# Side-chain substitutions in a minibinder against RimM

The starting design was a 71-residue helical minibinder directed at the ribosome maturation factor RimM from Pseudomonadota.

Target sequence: MTNEKNSGAEPIVLGALHGAYGLKGWVRVQPFQGTSALLGSKHWQHVLPDGEVRPVELEKAKLHGAGIVAKFQGIDTPEDAAALRGAVALYRKDFPEAEENEYYWVDLIGCDVVNKEGQSIGQVKGMIDNGVHDILNVKRADGKEVLIPFVEDYLAEVNVEAKKIVVDWDPSWD

Starting binder: SEFSLSELLSLSIEDIKKMSSLELIEAIVDVLDYQVEGYEEYEEELQELLEAMIKEFRRQNGGFGRPVPIP

Folding the sequences together gives this model.
């Protein structure tokens, strides 16, 4: 199963709910990648174990170590908090605005990728984090995949509004 | 919980790739619970497993909540 979903149609899962923090209903949240989208939005969605999505009434969320602790309206005991198993998500429209010098990965998916000579490489299918670099996973017209590090050496231009990324990449390197 | 500790510690990367998105969420929550319970002798294995499962979930589902800086 690929992760090629339309960014505006379904919410994007950003972390997991995993038990009570303390005695007053705070819930532990393990983020899957970074914390800024979750901490920057109040419009959290709870993804239940059966996959159903429901909004939750977030009162407060804050960093706690490498993770997040969150307080929801009506969740006031450790038992209530423990019952909130599953995932948390945001619809794309509810993400905080990215800084001018940043892009969300979800916005890069679907961009056309061309090299500096004007040759089409393919279309962004997804992103990979290998622990060192973010990597564009580009699907070629023939169905093969090209992995291009998302770093200064290979990126000439990123224009999310135009759905276009220009790379310094030789098709023969594929 | 859906997975026992011994089941989790026996998962290979190939096993993880075969799991559905919902199974991955349940397994991740179970690993996190075991980490909170303080299974010190398996701390590295649980952390490695957690990272692998989150990576696979993101591959399947696009869970990308951080901005990527312009290089």
């Amino acid at each position: 199963m690929t992760n090629e979903k339309n960014s505006g149609a379904e919410p994007i899962v950003l972390g997991a709910l995993h038990g009570a923090y303390g005695l007053k209903g705070w819930v532990r949240v393990q983020p899957f990648q970074g914390t800024s989208a979750l901490l920057g939005s109040k419009h959290w969605q709870h993804v239940l174990p059966d996959g159903e999505v429901r909004p939750v009434e977030l009162e407060k969320a804050k960093l706690h170590g490498a993770g997040i602790v969150a307080k929801f309206q009506g969740i006031d005991t450790p038992e209530d908090a423990a019952a909130l198993r599953g995932a948390v998500a945001l619809y794309r429209k509810d993400f905080p605005e990215a800084e001018e010098n940043e892009y969300y990965w979800v916005d890069l998916i679907g961009c056309d990728v061309v090299n500096k000579e004007g040759q089409s490489i393919g279309q962004v299918k997804g992103m990979i984090d290998n622990g060192v670099h973010d990597i564009l996973n580009v699907k070629r017209a023939d169905g093969k995949e090209v992995l291009i590090p998302f770093v200064e050496d290979y990126l000439a231009e990123v224009n999310v509004e135009a759905k276009k990324i220009v790379v310094d990449w030789d098709p023969s390197w594929d | 919980s859906e997975f026992s500790l011994s089941e989790l510690l026996s998962l290979s990367i190939e096993d993880i790739k075969k799991m559905s998105s919902l199974e991955l969420i349940e397994a991740i929550v179970d690993v996190l619970d075991y980490q909170v319970e303080g299974y010190e002798e398996y701390e590295e294995e649980l952390q490695e497993l957690l990272e692998a499962m989150i990576k696979e979930f993101r591959r399947q589902n696009g869970g990308f909540g951080r901005p990527v800086p312009i290089p």

All structures and changes in binding described here came from computation, not experiment.

On binder helix 3, Ile25 lay against target Gly86 and Ala87, Leu32 met target His18 and Gln30, and Val29, Asp30 and Asp33 gathered around target Arg85. Binder Ile28 joined Ile54 and Phe57 of helix 4 around target Phe32. The binder's C-terminal loop ran alongside the target, forming backbone hydrogen bonds with its Asn101 and Tyr103.

## Phenylalanine in place of Val29

Phenylalanine in place of binder Val29 was predicted to diminish binding. The valine had rested against target Arg85, whereas the variant could not be placed reliably. An aromatic ring may have been too bulky for this part of helix 3.

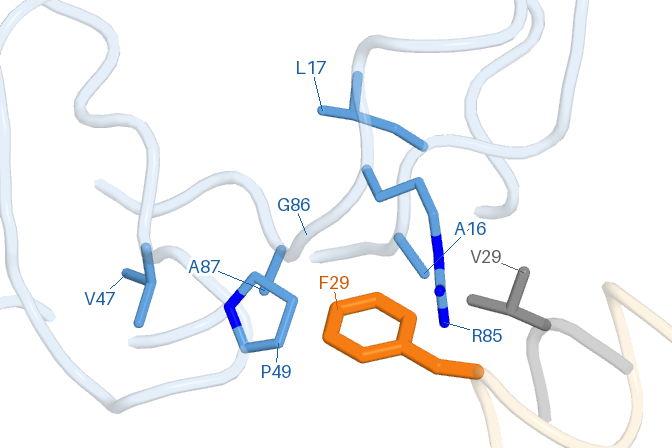
Phenylalanine (orange) in place of binder Val29 (gray), with target residues including Arg85, Gly86 and Ala87 in blue. Only one of the repeated predictions is pictured each time, with dashes for its possible hydrogen bonds; the discussion ignores those that don't recur across predictions.

## Leucine in place of Phe57

With leucine in place of binder Phe57, predicted affinity stayed about level. The smaller side chain on helix 4 still met target Phe32 but no longer reached Val13, suggesting that an aromatic ring was dispensable here.

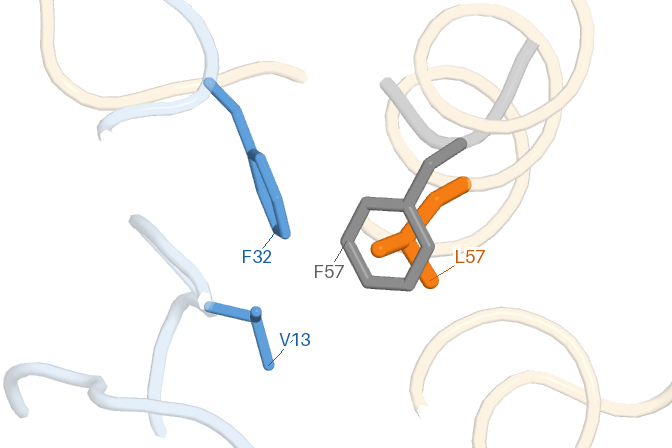
Leucine in place of binder Phe57, with target Val13 and Phe32.

## Isoleucine in place of Phe57

Isoleucine in place of binder Phe57 also came out about even in the prediction. It too kept target Phe32 and lost Val13, while binder Asn61 gained a hydrogen bond to that valine's backbone, possibly compensating. The binder retained Phe57.

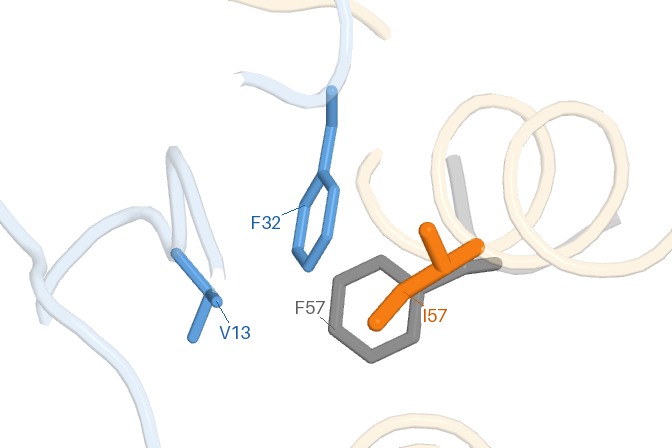
Isoleucine in place of binder Phe57, with target Val13 and Phe32.

## Leucine in place of Pro67

Leucine in place of Pro67, in the binder's loop, left predicted binding essentially unchanged. Both residues lay against target Glu102 and Tyr104, so these contacts apparently did not need proline's rigid ring.

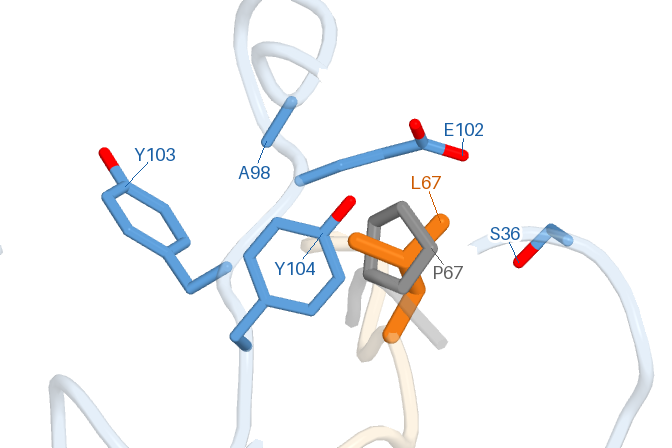
Leucine in place of binder Pro67, near target Glu102, Tyr103 and Tyr104.

## Proline in place of Asp33

The modelled interface deteriorated with proline in place of binder Asp33. The aspartate had formed a salt bridge with target Arg85, and no dependable binding arrangement emerged for the variant. Proline removes the charge and, lacking a backbone amide hydrogen, may also have disturbed helix 3.

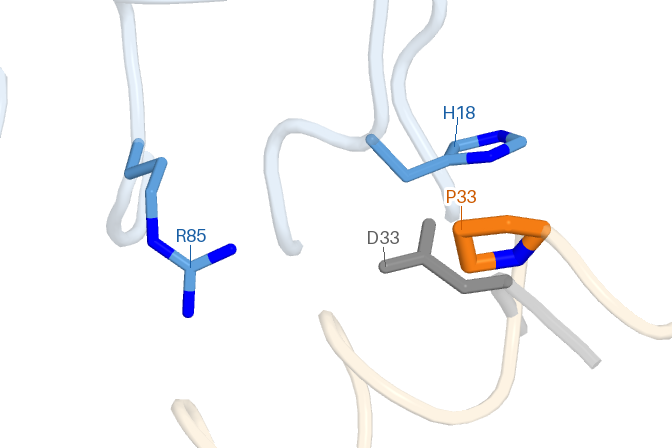
Proline in place of binder Asp33, with target His18 and Arg85.

## Isoleucine in place of Gly65

Isoleucine in place of binder Gly65 made little difference to predicted affinity. The loop glycine had only grazed target Leu14, Ala37, Phe95 and Tyr104, while isoleucine settled against them. The extra packing may have been offset by the loss of glycine's backbone freedom.

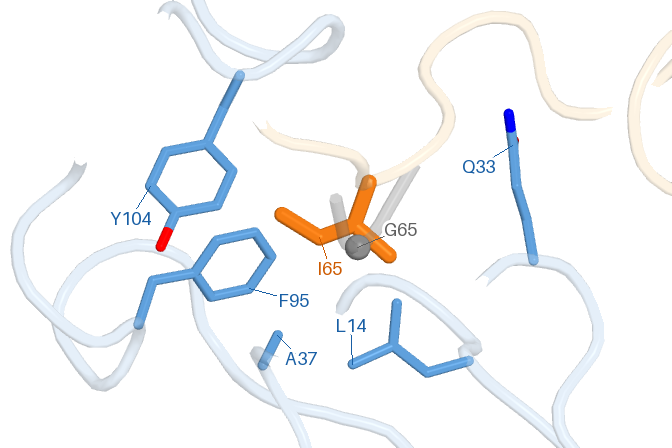
Isoleucine in place of binder Gly65, near target Leu14, Ala37, Phe95 and Tyr104.

## Arginine in place of Asp33

The variant with arginine in place of binder Asp33 came out behind in the prediction. Its position on the target was uncertain, but a positive charge had replaced a salt-bridge partner of target Arg85, inviting repulsion. Together with the proline result, this suggested that the acid mattered.

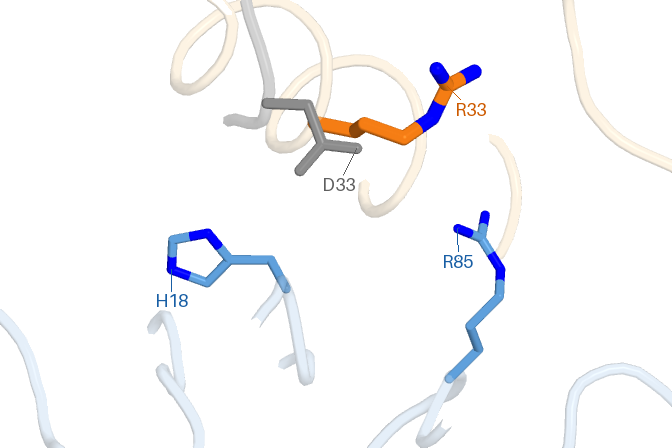
Arginine in place of binder Asp33, with target His18 and Arg85.

## Valine in place of Ile54

Predicted binding held steady with valine in place of Ile54 on binder helix 4. Valine is a carbon smaller but still reached target Phe32, which probably explains the tolerance.

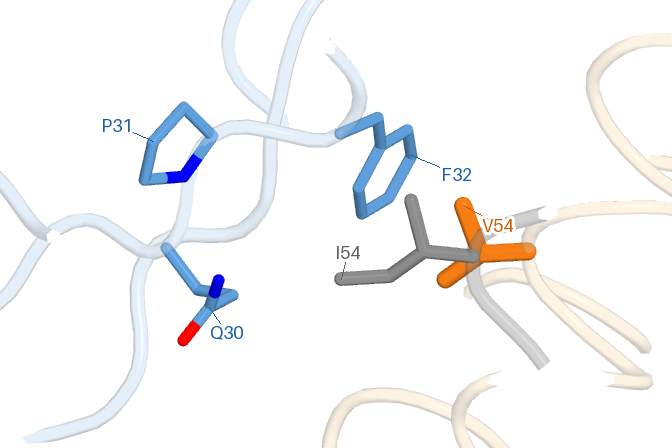
Valine in place of binder Ile54, with target Gln30, Pro31 and Phe32.

## Serine in place of Leu32

Predicted affinity decreased with serine in place of binder Leu32. Leucine had extended from helix 3 to target His18 and Gln30, and the variant had no well-defined placement. Even polar residues offer surfaces for packing, and serine was probably too short to cover them.

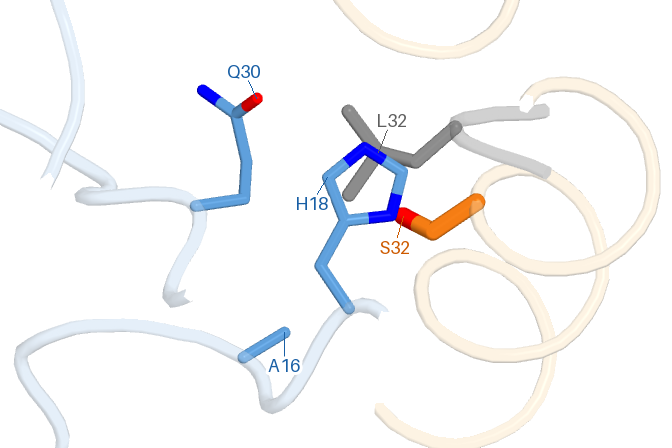
Serine in place of binder Leu32, with target Ala16, His18 and Gln30.

## Arginine in place of Val68

Arginine in place of binder Val68 roughly tied with the running best in the prediction. Valine had made a backbone hydrogen bond with target Tyr103 and nestled against Trp105, Asp134 and Phe150. Arginine merely brushed target Phe150 and Glu152, and binder Arg66 lost its salt bridges as well. The contacts do not explain why these losses cost so little.

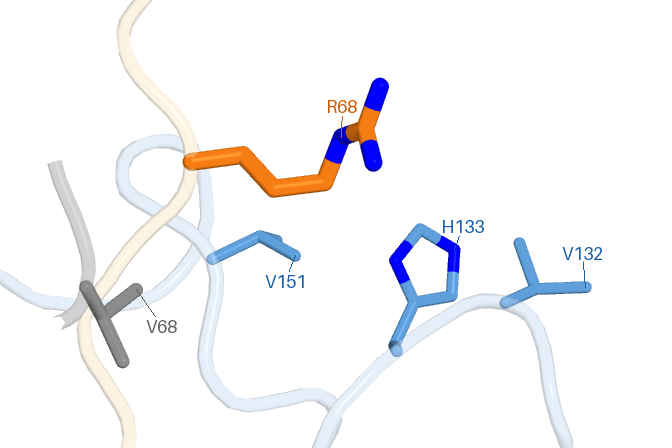
Arginine in place of binder Val68, with the earlier binder superimposed on the new pose, near target Val132, His133 and Val151.

## Proline in place of Phe64

Proline in place of binder Phe64 had no clear effect on predicted binding. Phenylalanine had skimmed a largely hydrophobic patch, while proline sat against target Gln33 and Trp105. Contacts shifted further along the loop without evident benefit, and the starting design remained the running best.

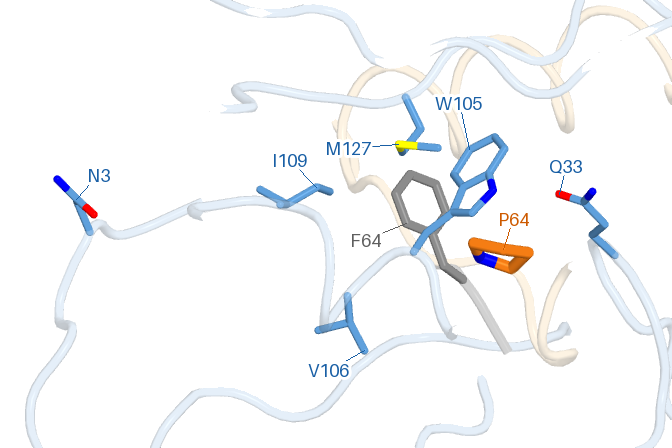
Proline in place of binder Phe64, near target Gln33, Trp105, Val106 and Ile109.

## Glutamine in place of Arg66

Glutamine in place of binder Arg66 was predicted to boost binding, and this variant became the running best. Arginine had contacted target Gln33 and Trp105 and formed salt bridges with Asp129 and Asp134. Glutamine instead lay against target Gly34 and hydrogen-bonded to the backbone of Thr35 and Ser36.

Its neutral amide may have suited that target loop better than a long, charged side chain that is costly to strip of water. Neighbouring shifts could also have contributed: binder Pro67 gained target Tyr103, and binder Ile70 gained target Val151 and Glu152, although binder Pro71 lost packing.

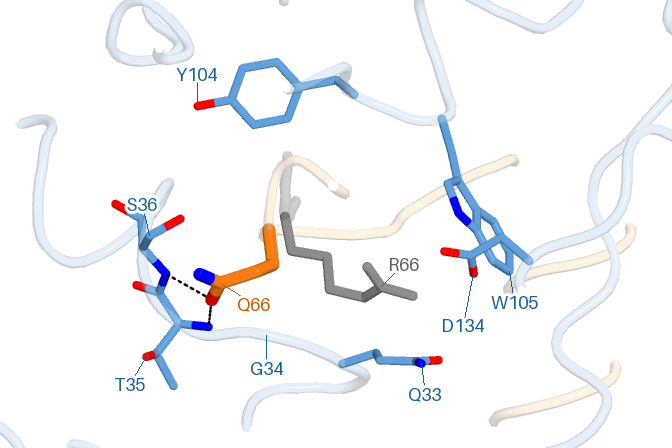
Glutamine in place of binder Arg66, near target Gly34, Thr35, Ser36, Trp105 and Asp134.

## Valine in place of Ile25

Valine in place of binder Ile25 left predicted affinity close to that of the new running best and was not kept. Isoleucine had been touching target Val13 and Ala87. Valine retained only Ala87, which was apparently enough for a side chain that remained hydrophobic.

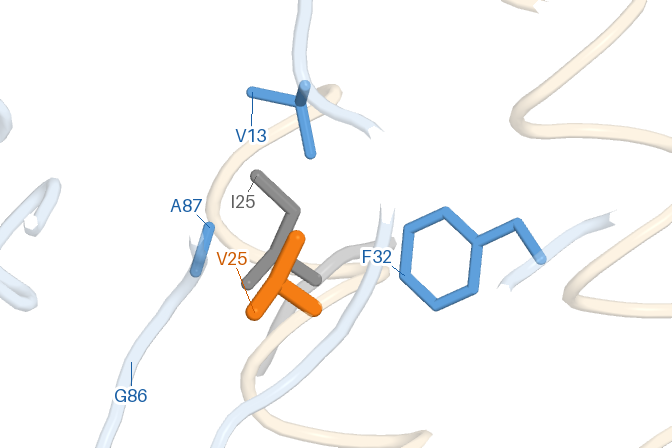
Valine in place of binder Ile25, with target Val13, Phe32, Gly86 and Ala87.

## Tyrosine in place of Asn61

With tyrosine in place of binder Asn61, the design came out ahead in the prediction, and the substitution was carried forward alongside Gln66. Neither residue at this helix 4 position made a consistent target contact, and binder Pro67 lost its contact with target Tyr103. The contacts therefore leave the gain unexplained.

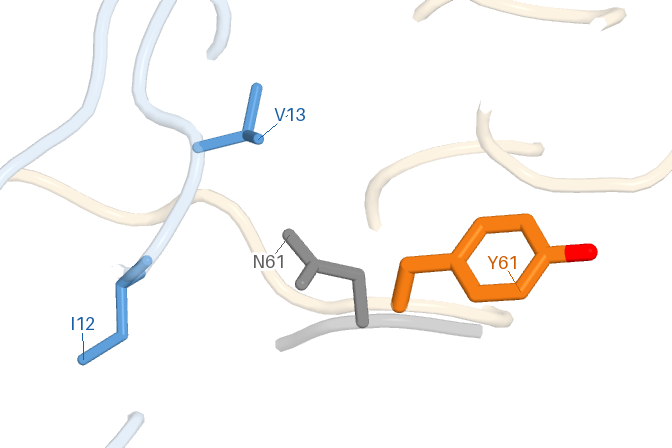
Tyrosine in place of binder Asn61, with target Ile12 and Val13.

## Glutamate in place of Ile25

Predicted affinity decreased sharply with glutamate in place of binder Ile25. In the running best, isoleucine covered target Val13, Gly86 and Ala87, whereas the variant found no convincing fit. Since valine had been tolerated, the likely problem was burying a charge against a nonpolar patch.

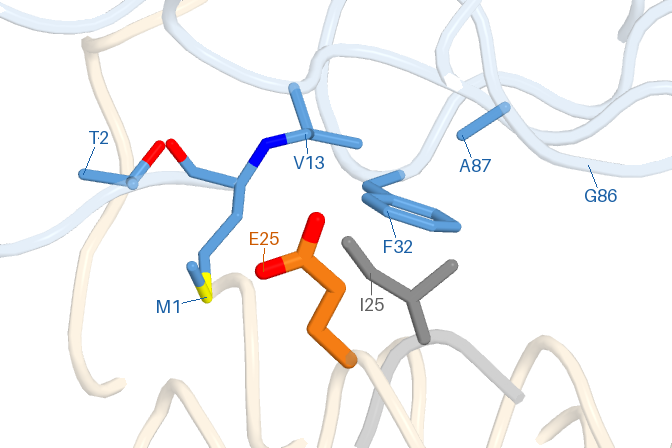
Glutamate in place of binder Ile25, near target Val13, Phe32, Gly86 and Ala87.

## Leucine in place of Arg58

The modelled interface improved with leucine in place of binder Arg58, and it joined Tyr61 and Gln66 in the running best. Arginine had hydrogen-bonded to the backbone of target Phe32 and leaned on Gln33. Leucine gave up that bond but packed against both residues, plausibly extending the hydrophobic face that helix 4 presented to target Phe32.

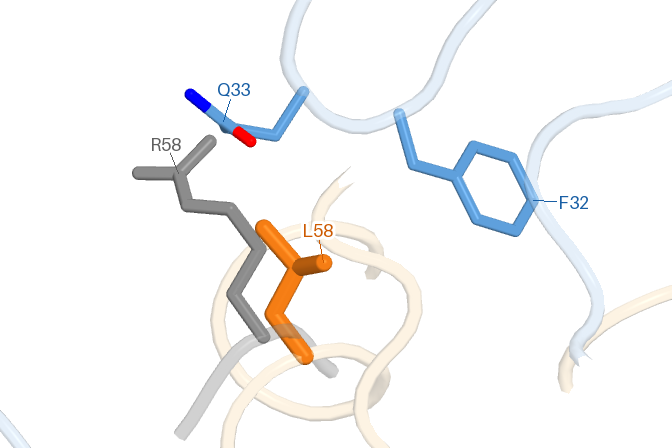
Leucine in place of binder Arg58, with target Phe32 and Gln33.

## Tyrosine in place of Gln66

Tyrosine in place of binder Gln66 was predicted to diminish binding greatly. The ring touched target Gln33 and Gly34 but lacked glutamine's hydrogen bonds to Thr35 and Ser36. Binder Gly65 also lost its backbone hydrogen bonds with target Gln33 and Ser36, and binder Pro67 lost contact with target Ala98. The bulky ring seems to have unseated the surrounding stretch of loop.

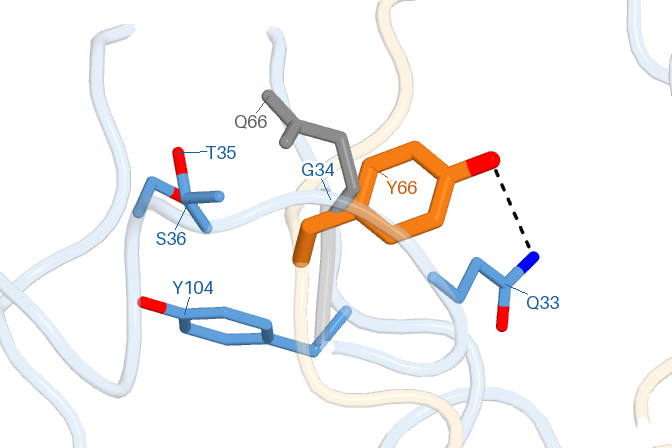
Tyrosine in place of binder Gln66, near target Gln33, Gly34, Thr35 and Ser36.

## The best design and what RimM wants from a binder

The best design combined leucine in place of Arg58, tyrosine in place of Asn61 and glutamine in place of Arg66. It came out far ahead of the start in the prediction, with a confidently modelled interface.

Final binder: SEFSLSELLSLSIEDIKKMSSLELIEAIVDVLDYQVEGYEEYEEELQELLEAMIKEFLRQYGGFGQPVPIP

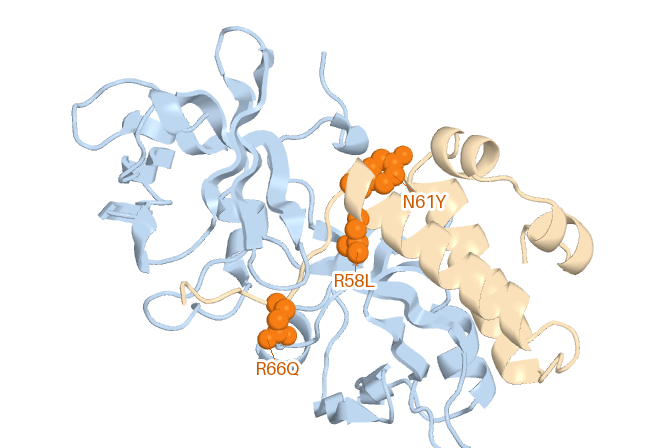
The final complex, with the target pale blue, the binder pale orange and its substituted Leu58, Tyr61 and Gln66 side chains as orange spheres.

On binder helix 3, the predictions favored a branched hydrophobic residue at 25 against target Ala87, and leucine at 32 against target His18 and Gln30. Target Arg85 was best served by a compact valine at binder position 29 and an aspartate at 33, with the untested Asp30 also forming a salt bridge.

Around target Phe32, they favored hydrophobic side chains at binder positions 54, 57 and 58, alongside Ile28, with some latitude in size at 54 and 57. Tyrosine was preferred to asparagine at 61 for reasons that remained unclear.

In the binder's loop, they favored glutamine at 66, hydrogen-bonded to target Thr35 and Ser36. Binder Gly65, Val68, Ile70 and Pro71 supplied backbone hydrogen bonds, and positions 64, 65, 67 and 68 had each tolerated a substitution in the starting design.

The binder choices to avoid, by these predictions, were glutamate at 25 and tyrosine at 66 above all, followed by phenylalanine at 29, serine at 32, and proline or arginine at 33.